# Nanobody substitutions against a DUF306 domain-containing protein

The surface covered by this nanobody consists mainly of β-strands and their adjoining loops on a DUF306 domain-containing protein from Ascidiaceihabitans. All structures and effects described here come from calculation, and none has been measured experimentally.

Target sequence: MKYLAFVLAFYATACTSDDVSQYDSTADTVWTLVTLDGTPFPAKATLTFPTSGQLAGRAPCNAYRAEQTAPYPAFAAGPILSTKAACPNLPLEQRYLKALGEVTHADITKTTLILTSTNGRTLQFKPDD

Starting nanobody sequence: EVQLVESGGGLVQTGDSLRLSCAASGSDISDNSVAWFRQAPGKQRELVARVGIKGYLVYADFAKVRFTISRDTAKQTVYLQMSSLRPEDTAVYYCAVWSINGNYWGQGTQVTVSS

Modelled complex:
Amino acid sequence: MKYLAFVLAFYATACTSDDVSQYDSTADTVWTLVTLDGTPFPAKATLTFPTSGQLAGRAPCNAYRAEQTAPYPAFAAGPILSTKAACPNLPLEQRYLKALGEVTHADITKTTLILTSTNGRTLQFKPDD
Amino acid sequence: EVQLVESGGGLVQTGDSLRLSCAASGSDISDNSVAWFRQAPGKQRELVARVGIKGYLVYADFAKVRFTISRDTAKQTVYLQMSSLRPEDTAVYYCAVWSINGNYWGQGTQVTVSS
């Protein structure tokens, strides 16, 4: 009984460590980037959480995806896989995807998603209407 | 526009405590993520502590035992209580507020810890 009770308690604890997809976001929510490091981002970038443990979206030139299994409020994008289209906004895409790979924490509500790093990098999103 | 004014820095001795304050105006900080950062000379700026919109707390490893972030939404003030200060805590400490409309930073307050 004592060992089995600990196993059940660990199950409950594991459920409370769910990733950001379990908080104020749905598979249908499209998060549109508003600012990068406090500055309005001059191209379209989107982020979605299509299922637990995954993120996906459109960067300015390419579609992209990665794993994201860190428990909320932690955030850690795994290796980002993207298509390889060239377009005029490729430098902005590279800035966005680099920042996305660097952020380590999330703060999410129904109307706001903020991703941050320990050195002050920020990505701020609003839901697409 | 959000404005942030830090206060409470100064020269203290190793082992002392110090409370930093950050007065915010121009927005309701209850709707924002708020944080303290620090920057020592020649080093990169680093997070000290953050409180999210929903109240989730994040601390840097160096801070999680010795420092406490809090906010008082009635006073529109963010605090950093620092205890057991060490010389390596010497830095300019910055308050930050992150809103959907942008990032706002204070001017910074100097904390100097002598041995």

Residues are numbered sequentially along each chain, without an antibody numbering scheme. Substitutions are always in the binder, and each mutant is made from and compared with the current lead, initially the starting nanobody.

## 1. Ser33Gly

Ser33, in CDR1, lies just within reach of target Asp107 and Ile114. Binding after Ser33Gly is predicted to be weaker, and the substitution is dropped. The mutant has no reliable modelled pose, so its contacts are unknown. Glycine removes a hydroxyl near the aspartate and loosens the backbone, either of which could matter.

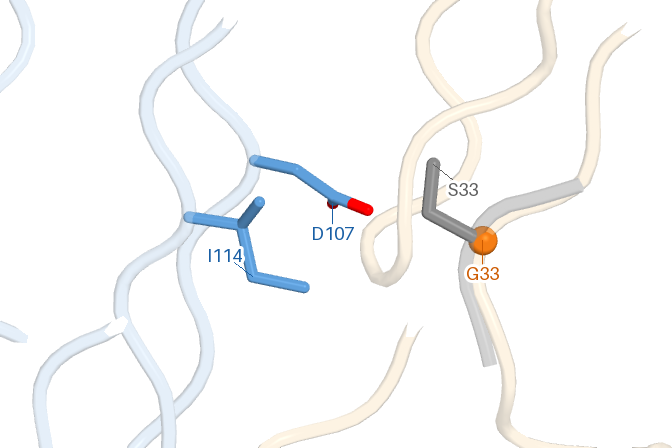
Ser33Gly overlaid on the earlier design's pose near Asp107 and Ile114, with the old side chain in gray, the new one in orange and target residues in blue. Dashes in these pictures mark polar contacts in a single prediction; the text follows the consensus of the predictions, so the two can differ.

## 2. Ser33Asn

This mutant puts a larger polar group at the same marginal contact with target Asp107 and Ile114. Assuming the binder acquires Ser33Asn, the complex is expected to be less stable. Again the binder cannot be placed with confidence. Polarity alone appears insufficient, and the short reach of serine may be important.

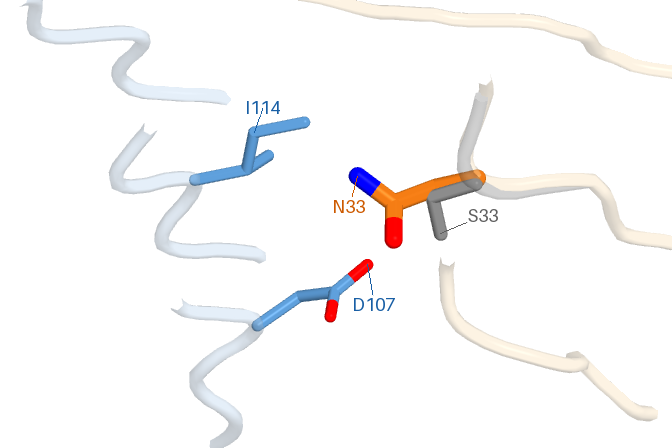
Ser33Asn overlaid on the earlier design's pose, beside target Asp107 and Ile114.

## 3. Ser33Tyr + Tyr56Phe

Ser33 grazes target Asp107 and Ile114, while Tyr56, in CDR2, rests against target Tyr72 and Pro73. Given Ser33Tyr + Tyr56Phe, the binder is predicted to bind less well. No dependable pose emerges. A ring at position 33 may crowd the target strands, but this pair cannot separate that effect from the loss of the Tyr56 hydroxyl.

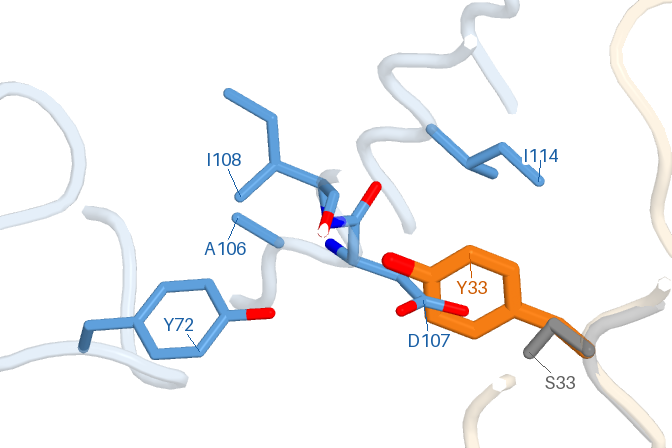
Ser33Tyr overlaid on the earlier design's pose, with target Tyr72, Asp107 and Ile114.

## 4. Tyr56Gly

Here the ring that meets target Tyr72 and Pro73 is removed altogether. The Tyr56Gly mutant looks like a step backward in the predictions, and its placement is uncertain. Aromatic rings stack well against proline and other aromatics, so glycine plausibly forfeits useful packing on this target loop.

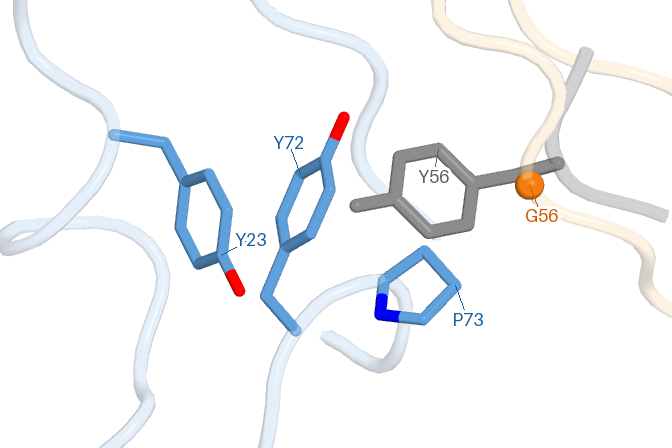
Tyr56Gly with target Tyr23, Tyr72 and Pro73.

## 5. Ile100Tyr + Asn103Thr

Both positions are in CDR3. Ile100 lies against target Val34 and Phe125, and Asn103 contacts target Gly38 and hydrogen-bonds to Thr122. The computed verdict on Ile100Tyr + Asn103Thr is reduced binding, without a trustworthy pose. Tyrosine may be too bulky for the hydrophobic patch, or threonine too short to keep the hydrogen bond. Neither substitution is tested alone.

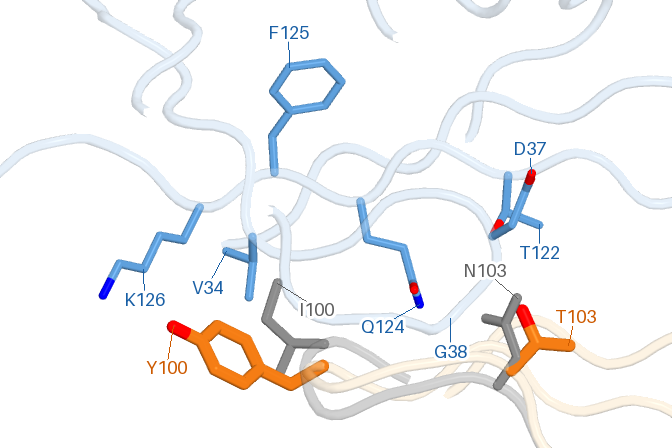
Ile100Tyr + Asn103Thr overlaid on the earlier design's pose, with target Val34, Gly38, Thr122 and Phe125.

## 6. Gly52Ile

Gly52, in CDR2, makes only slight contact with target Asp107. Binding after Gly52Ile is computed to be weaker, and no pose is well supported. Isoleucine branches at its β-carbon, which places bulk directly beside the backbone. That shape may suit this part of the loop poorly.

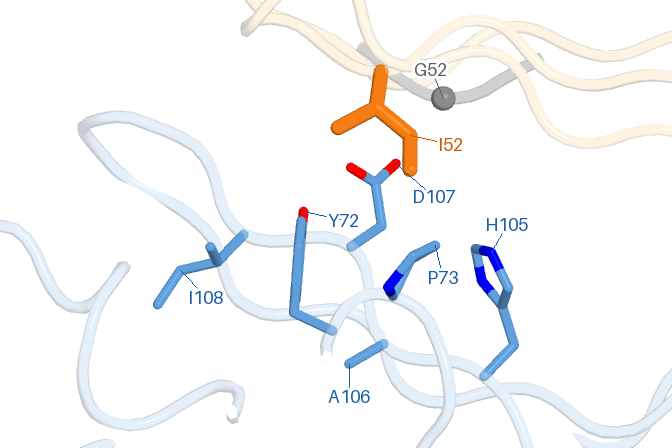
Gly52Ile with target Tyr72, Pro73, His105 and Asp107.

## 7. Tyr56Lys + Gly102Arg

Tyr56 covers target Tyr72 and Pro73, and Gly102, in CDR3, lies at the fringe of target Gly38 and Gln124. With Tyr56Lys + Gly102Arg, the complex is predicted to be less stable, and its geometry is unresolved. Loss of the ring would be consistent with Tyr56Gly, although the long, charged arginine could also be responsible.

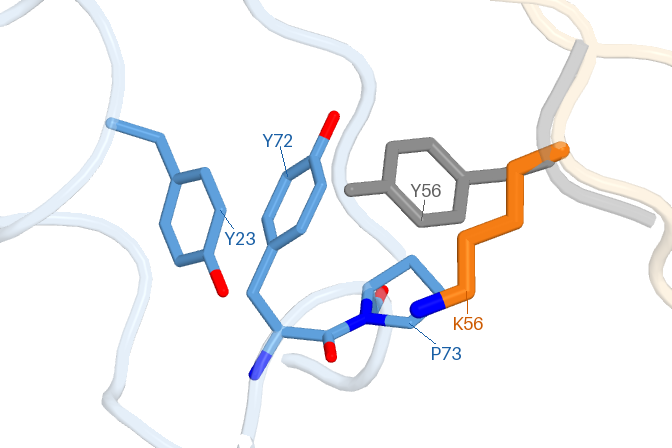
Tyr56Lys overlaid on the earlier design's pose, with target Tyr23, Tyr72 and Pro73.

## 8. Ser33Leu + Arg50Asp

Both original residues face target Asp107: Ser33 is at the limit of contact, and Arg50, in CDR2, forms a salt bridge with it. If given Ser33Leu + Arg50Asp, the binder is expected to bind worse. The model settles on no credible pose. Aspartate would replace attraction with repulsion, and leucine would put a nonpolar group near the same target carboxylate, but their separate contributions are unknown.

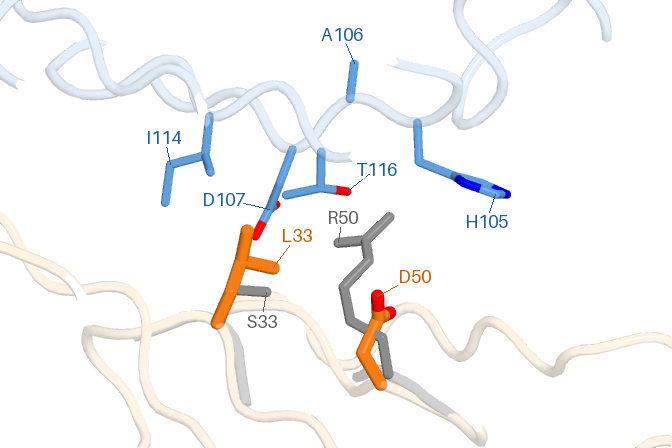
Ser33Leu + Arg50Asp overlaid on the earlier design's pose, with target His105, Asp107, Ile114 and Thr116.

## 9. Lys54Val

Lys54, in CDR2, forms a salt bridge with target Asp24 and leans on Thr109. The Lys54Val mutant is predicted to be a setback, with no reliable placement on the target. Valine has neither the charge nor the length to pair with the aspartate, which is the likely cost.

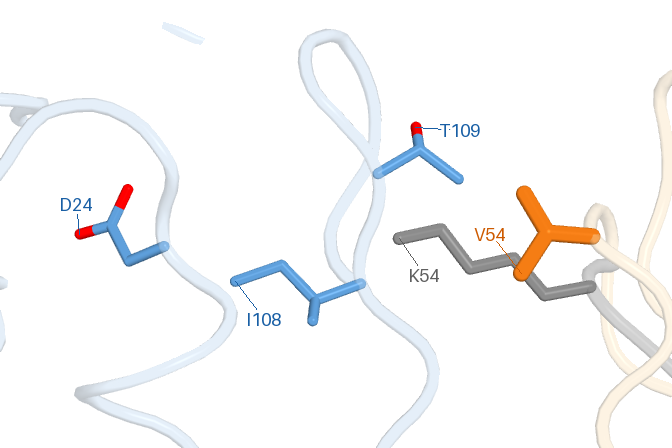
Lys54Val with target Asp24, Ile108 and Thr109.

## 10. Ser33Tyr

Tyrosine now replaces Ser33, next to target Asp107 and Ile114, as a single substitution. The predicted verdict on Ser33Tyr is reduced binding, again with an uncertain pose. It could therefore account for the result of mutant 3, leaving Tyr56Phe unjudged. Smaller and larger residues both fare worse than serine, suggesting a need for a compact hydroxyl. The starting nanobody remains the current lead.

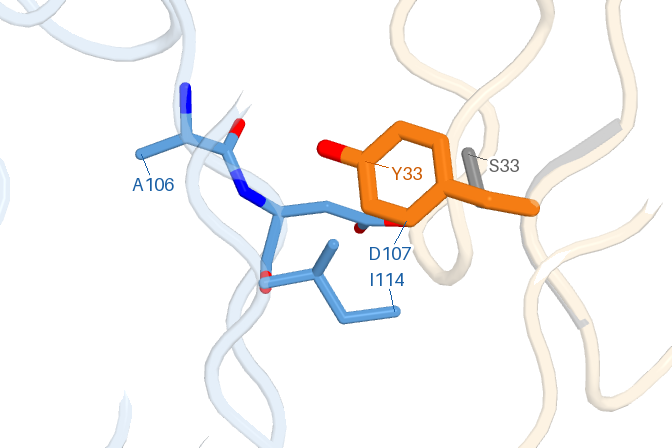
Ser33Tyr overlaid on the earlier design's pose, with target Ala106, Asp107 and Ile114.

## 11. Ser99Glu

Ser99, in CDR3, hydrogen-bonds through its backbone to target Gln124. Binding after Ser99Glu is predicted to be stronger, and this mutant becomes the current lead. Glu99 keeps the same backbone bond and shows no new side-chain partner, so its contacts do not explain the gain. An indirect effect on the conformation of CDR3 is possible.

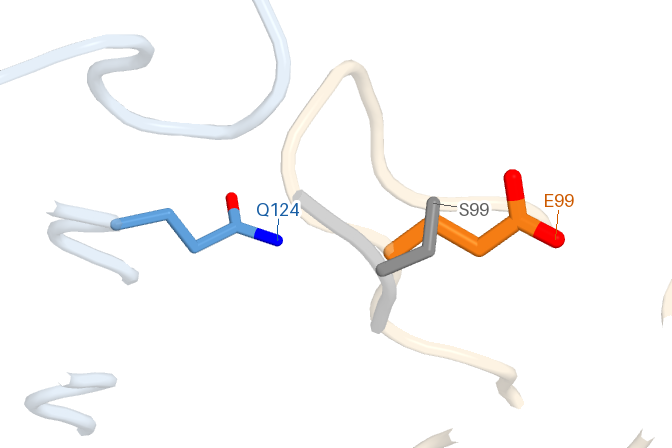
Ser99Glu beside target Gln124.

## 12. Ile100Val

In the current lead, Ile100 sits against target Val34, Gln124 and Phe125, and its backbone hydrogen-bonds to Thr35. Assuming the binder acquires Ile100Val, the modelled complex is about as stable as before. Valine preserves all these contacts and also touches target Lys126. Both residues are β-branched and hydrophobic, and the extra carbon of isoleucine appears dispensable. The current lead keeps Ile100.

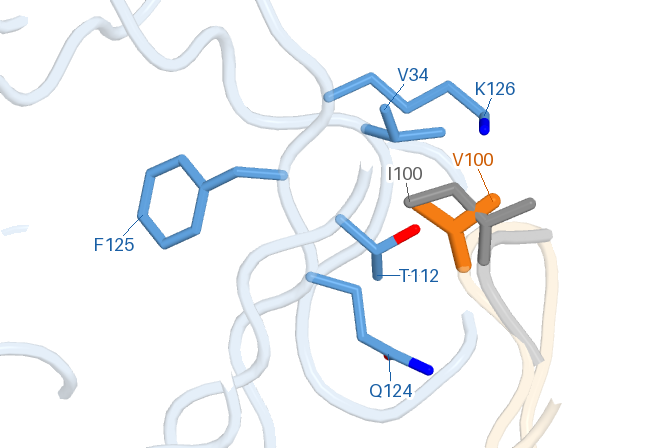
Ile100Val with target Val34, Gln124, Phe125 and Lys126.

## 13. Val58Thr + Trp98Phe

Val58, in CDR2, abuts target His105, and Trp98, in CDR3, lies across target Thr116 and Thr122. Given Val58Thr + Trp98Phe, the binder is predicted to bind far better, and both substitutions enter the current lead.

Thr58 retains the contact with His105 and adds a hydrogen bond to it, as befits a residue shaped like valine but carrying a hydroxyl. Phe98 covers the same two threonines with a smaller ring, and binder framework residue Trp105 gains contact with target Gly120. The smaller ring may let the binder seat more closely, but the gain cannot be assigned to either substitution alone.

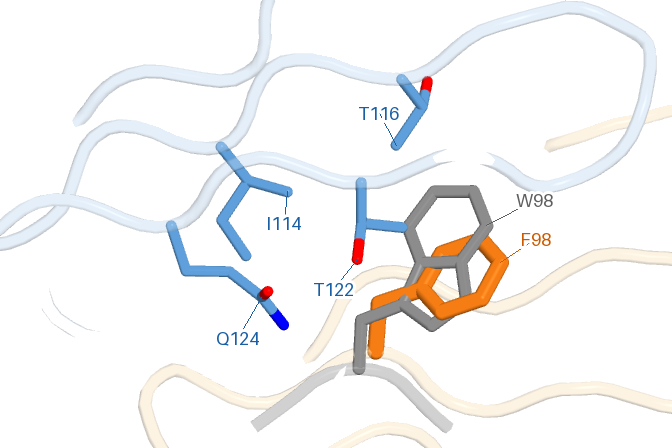
Trp98Phe with target Ile114, Thr116, Thr122 and Gln124.

## 14. Ile100Val

The substitution is repeated in the new lead, where Ile100 still meets target Val34, Gln124 and Phe125 and bonds through its backbone to Thr35. The Ile100Val mutant looks essentially neutral in the predictions and is not adopted. Valine again keeps those contacts and adds target Lys126. The agreement between two backgrounds suggests that either aliphatic residue serves this patch.

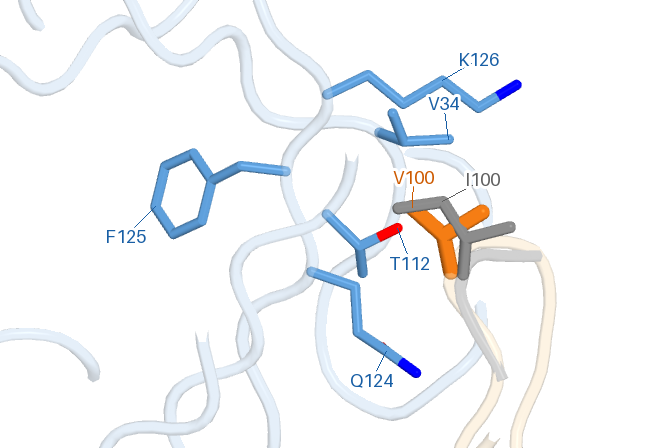
Ile100Val with target Val34, Thr112, Phe125 and Lys126.

## 15. Glu99Trp + Ile100Arg

Glu99 makes the backbone bond to target Gln124, and Ile100 supplies the contacts with Val34, Thr35, Gln124 and Phe125. The computed verdict on Glu99Trp + Ile100Arg is reduced binding, so the current lead stands.

Trp99 keeps the backbone bond. Arg100 gives up the isoleucine's contacts, instead lying against target Thr112 and Lys126 and hydrogen-bonding to the backbone of Thr111. Binder Gly102 gains a backbone bond to target Gln124, while binder Trp105 loses target Gly120. The new polar contacts probably do not repay the vacated hydrophobic patch, although Trp99 may share the responsibility.

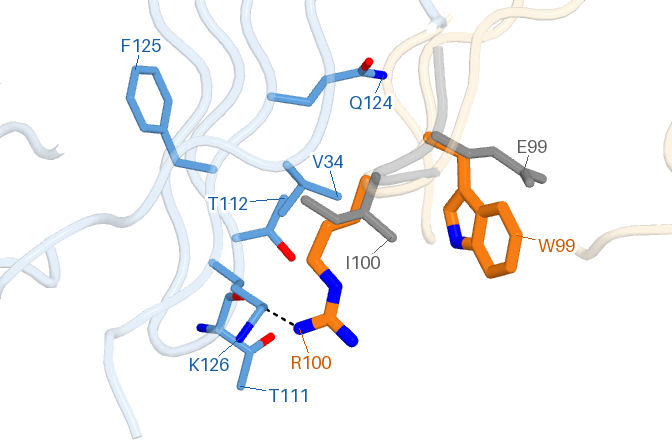
Glu99Trp + Ile100Arg with target Val34, Thr111, Thr112, Gln124, Phe125 and Lys126.

## 16. Gly52Leu

Gly52 still only brushes target Asp107. Binding after Gly52Leu is predicted to be stronger, and the mutant becomes the current lead. Leu52 packs against target Tyr72, Pro73 and Asp107. Elsewhere, binder Ser33 gains a hydrogen bond to Asp107 and Phe98 reaches target Ile114, while Tyr56 loses contact with Tyr72 and Thr58 no longer rests on His105.

Leucine appears to fill a space that glycine leaves empty. It branches one carbon farther from the backbone than isoleucine, which may explain their opposite outcomes. However, Gly52Ile was tested in the starting nanobody, so the background could also matter.

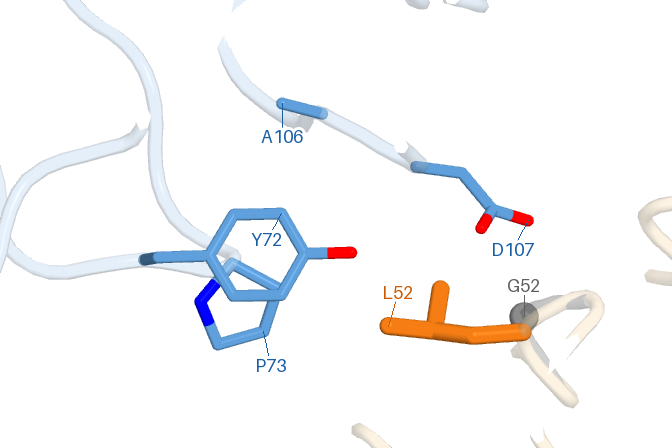
Gly52Leu with target Tyr72, Pro73, Ala106 and Asp107.

## The resulting design

The best design carries Gly52Leu + Val58Thr + Trp98Phe + Ser99Glu. It is predicted to bind far better than the starting nanobody, and its interface is modelled with confidence.

Final nanobody sequence: EVQLVESGGGLVQTGDSLRLSCAASGSDISDNSVAWFRQAPGKQRELVARVLIKGYLTYADFAKVRFTISRDTAKQTVYLQMSSLRPEDTAVYYCAVFEINGNYWGQGTQVTVSS

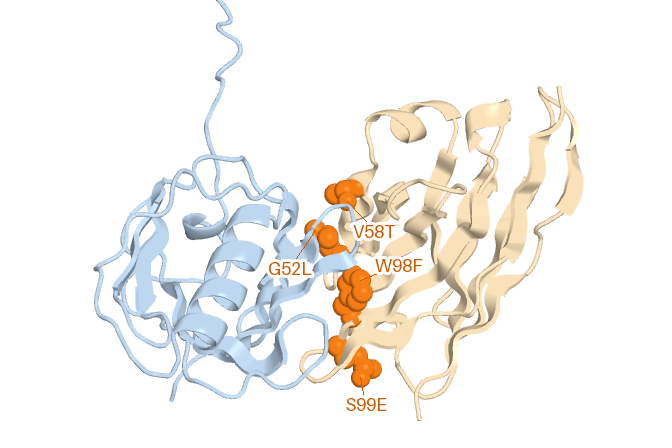
The whole final complex, with the target in pale blue, the binder in pale orange and the side chains that differ from the start as orange spheres.

## What the target asks of a binder

Around target Asp107, the predictions favor serine at binder position 33 and leucine at 52, which also covers target Tyr72 and Pro73. The backbone of binder Ile53 adds a hydrogen bond to Asp107, and Lys54 provides the long, positive side chain that pairs with target Asp24.

Along the neighboring strands, the predictions favor a compact aliphatic residue, isoleucine or valine, at binder position 100 against target Val34 and Phe125. Phe98, over target Ile114, Thr116 and Thr122, is favored together with Thr58. In the final model Thr58 rests on target Pro73, so its earlier bond to His105 may not be essential. Glutamate is preferred to serine at 99 for unclear reasons, and Asn103 hydrogen-bonds to target Thr122 and Gln124. Framework residues Phe37, Arg45, Leu47 and Trp105, none of them varied, hold the target loop and strand from Thr118 to Gly120.

The predictions disfavor glycine, asparagine or tyrosine at 33, isoleucine at 52, valine at 54 and glycine at 56, all assessed in the starting background. Aspartate at 50 and tyrosine or arginine at 100 also appear risky, though each is tested only in a pair. Arg50 itself ends up against target His105 and Thr116, so its original salt bridge is not a fixed requirement.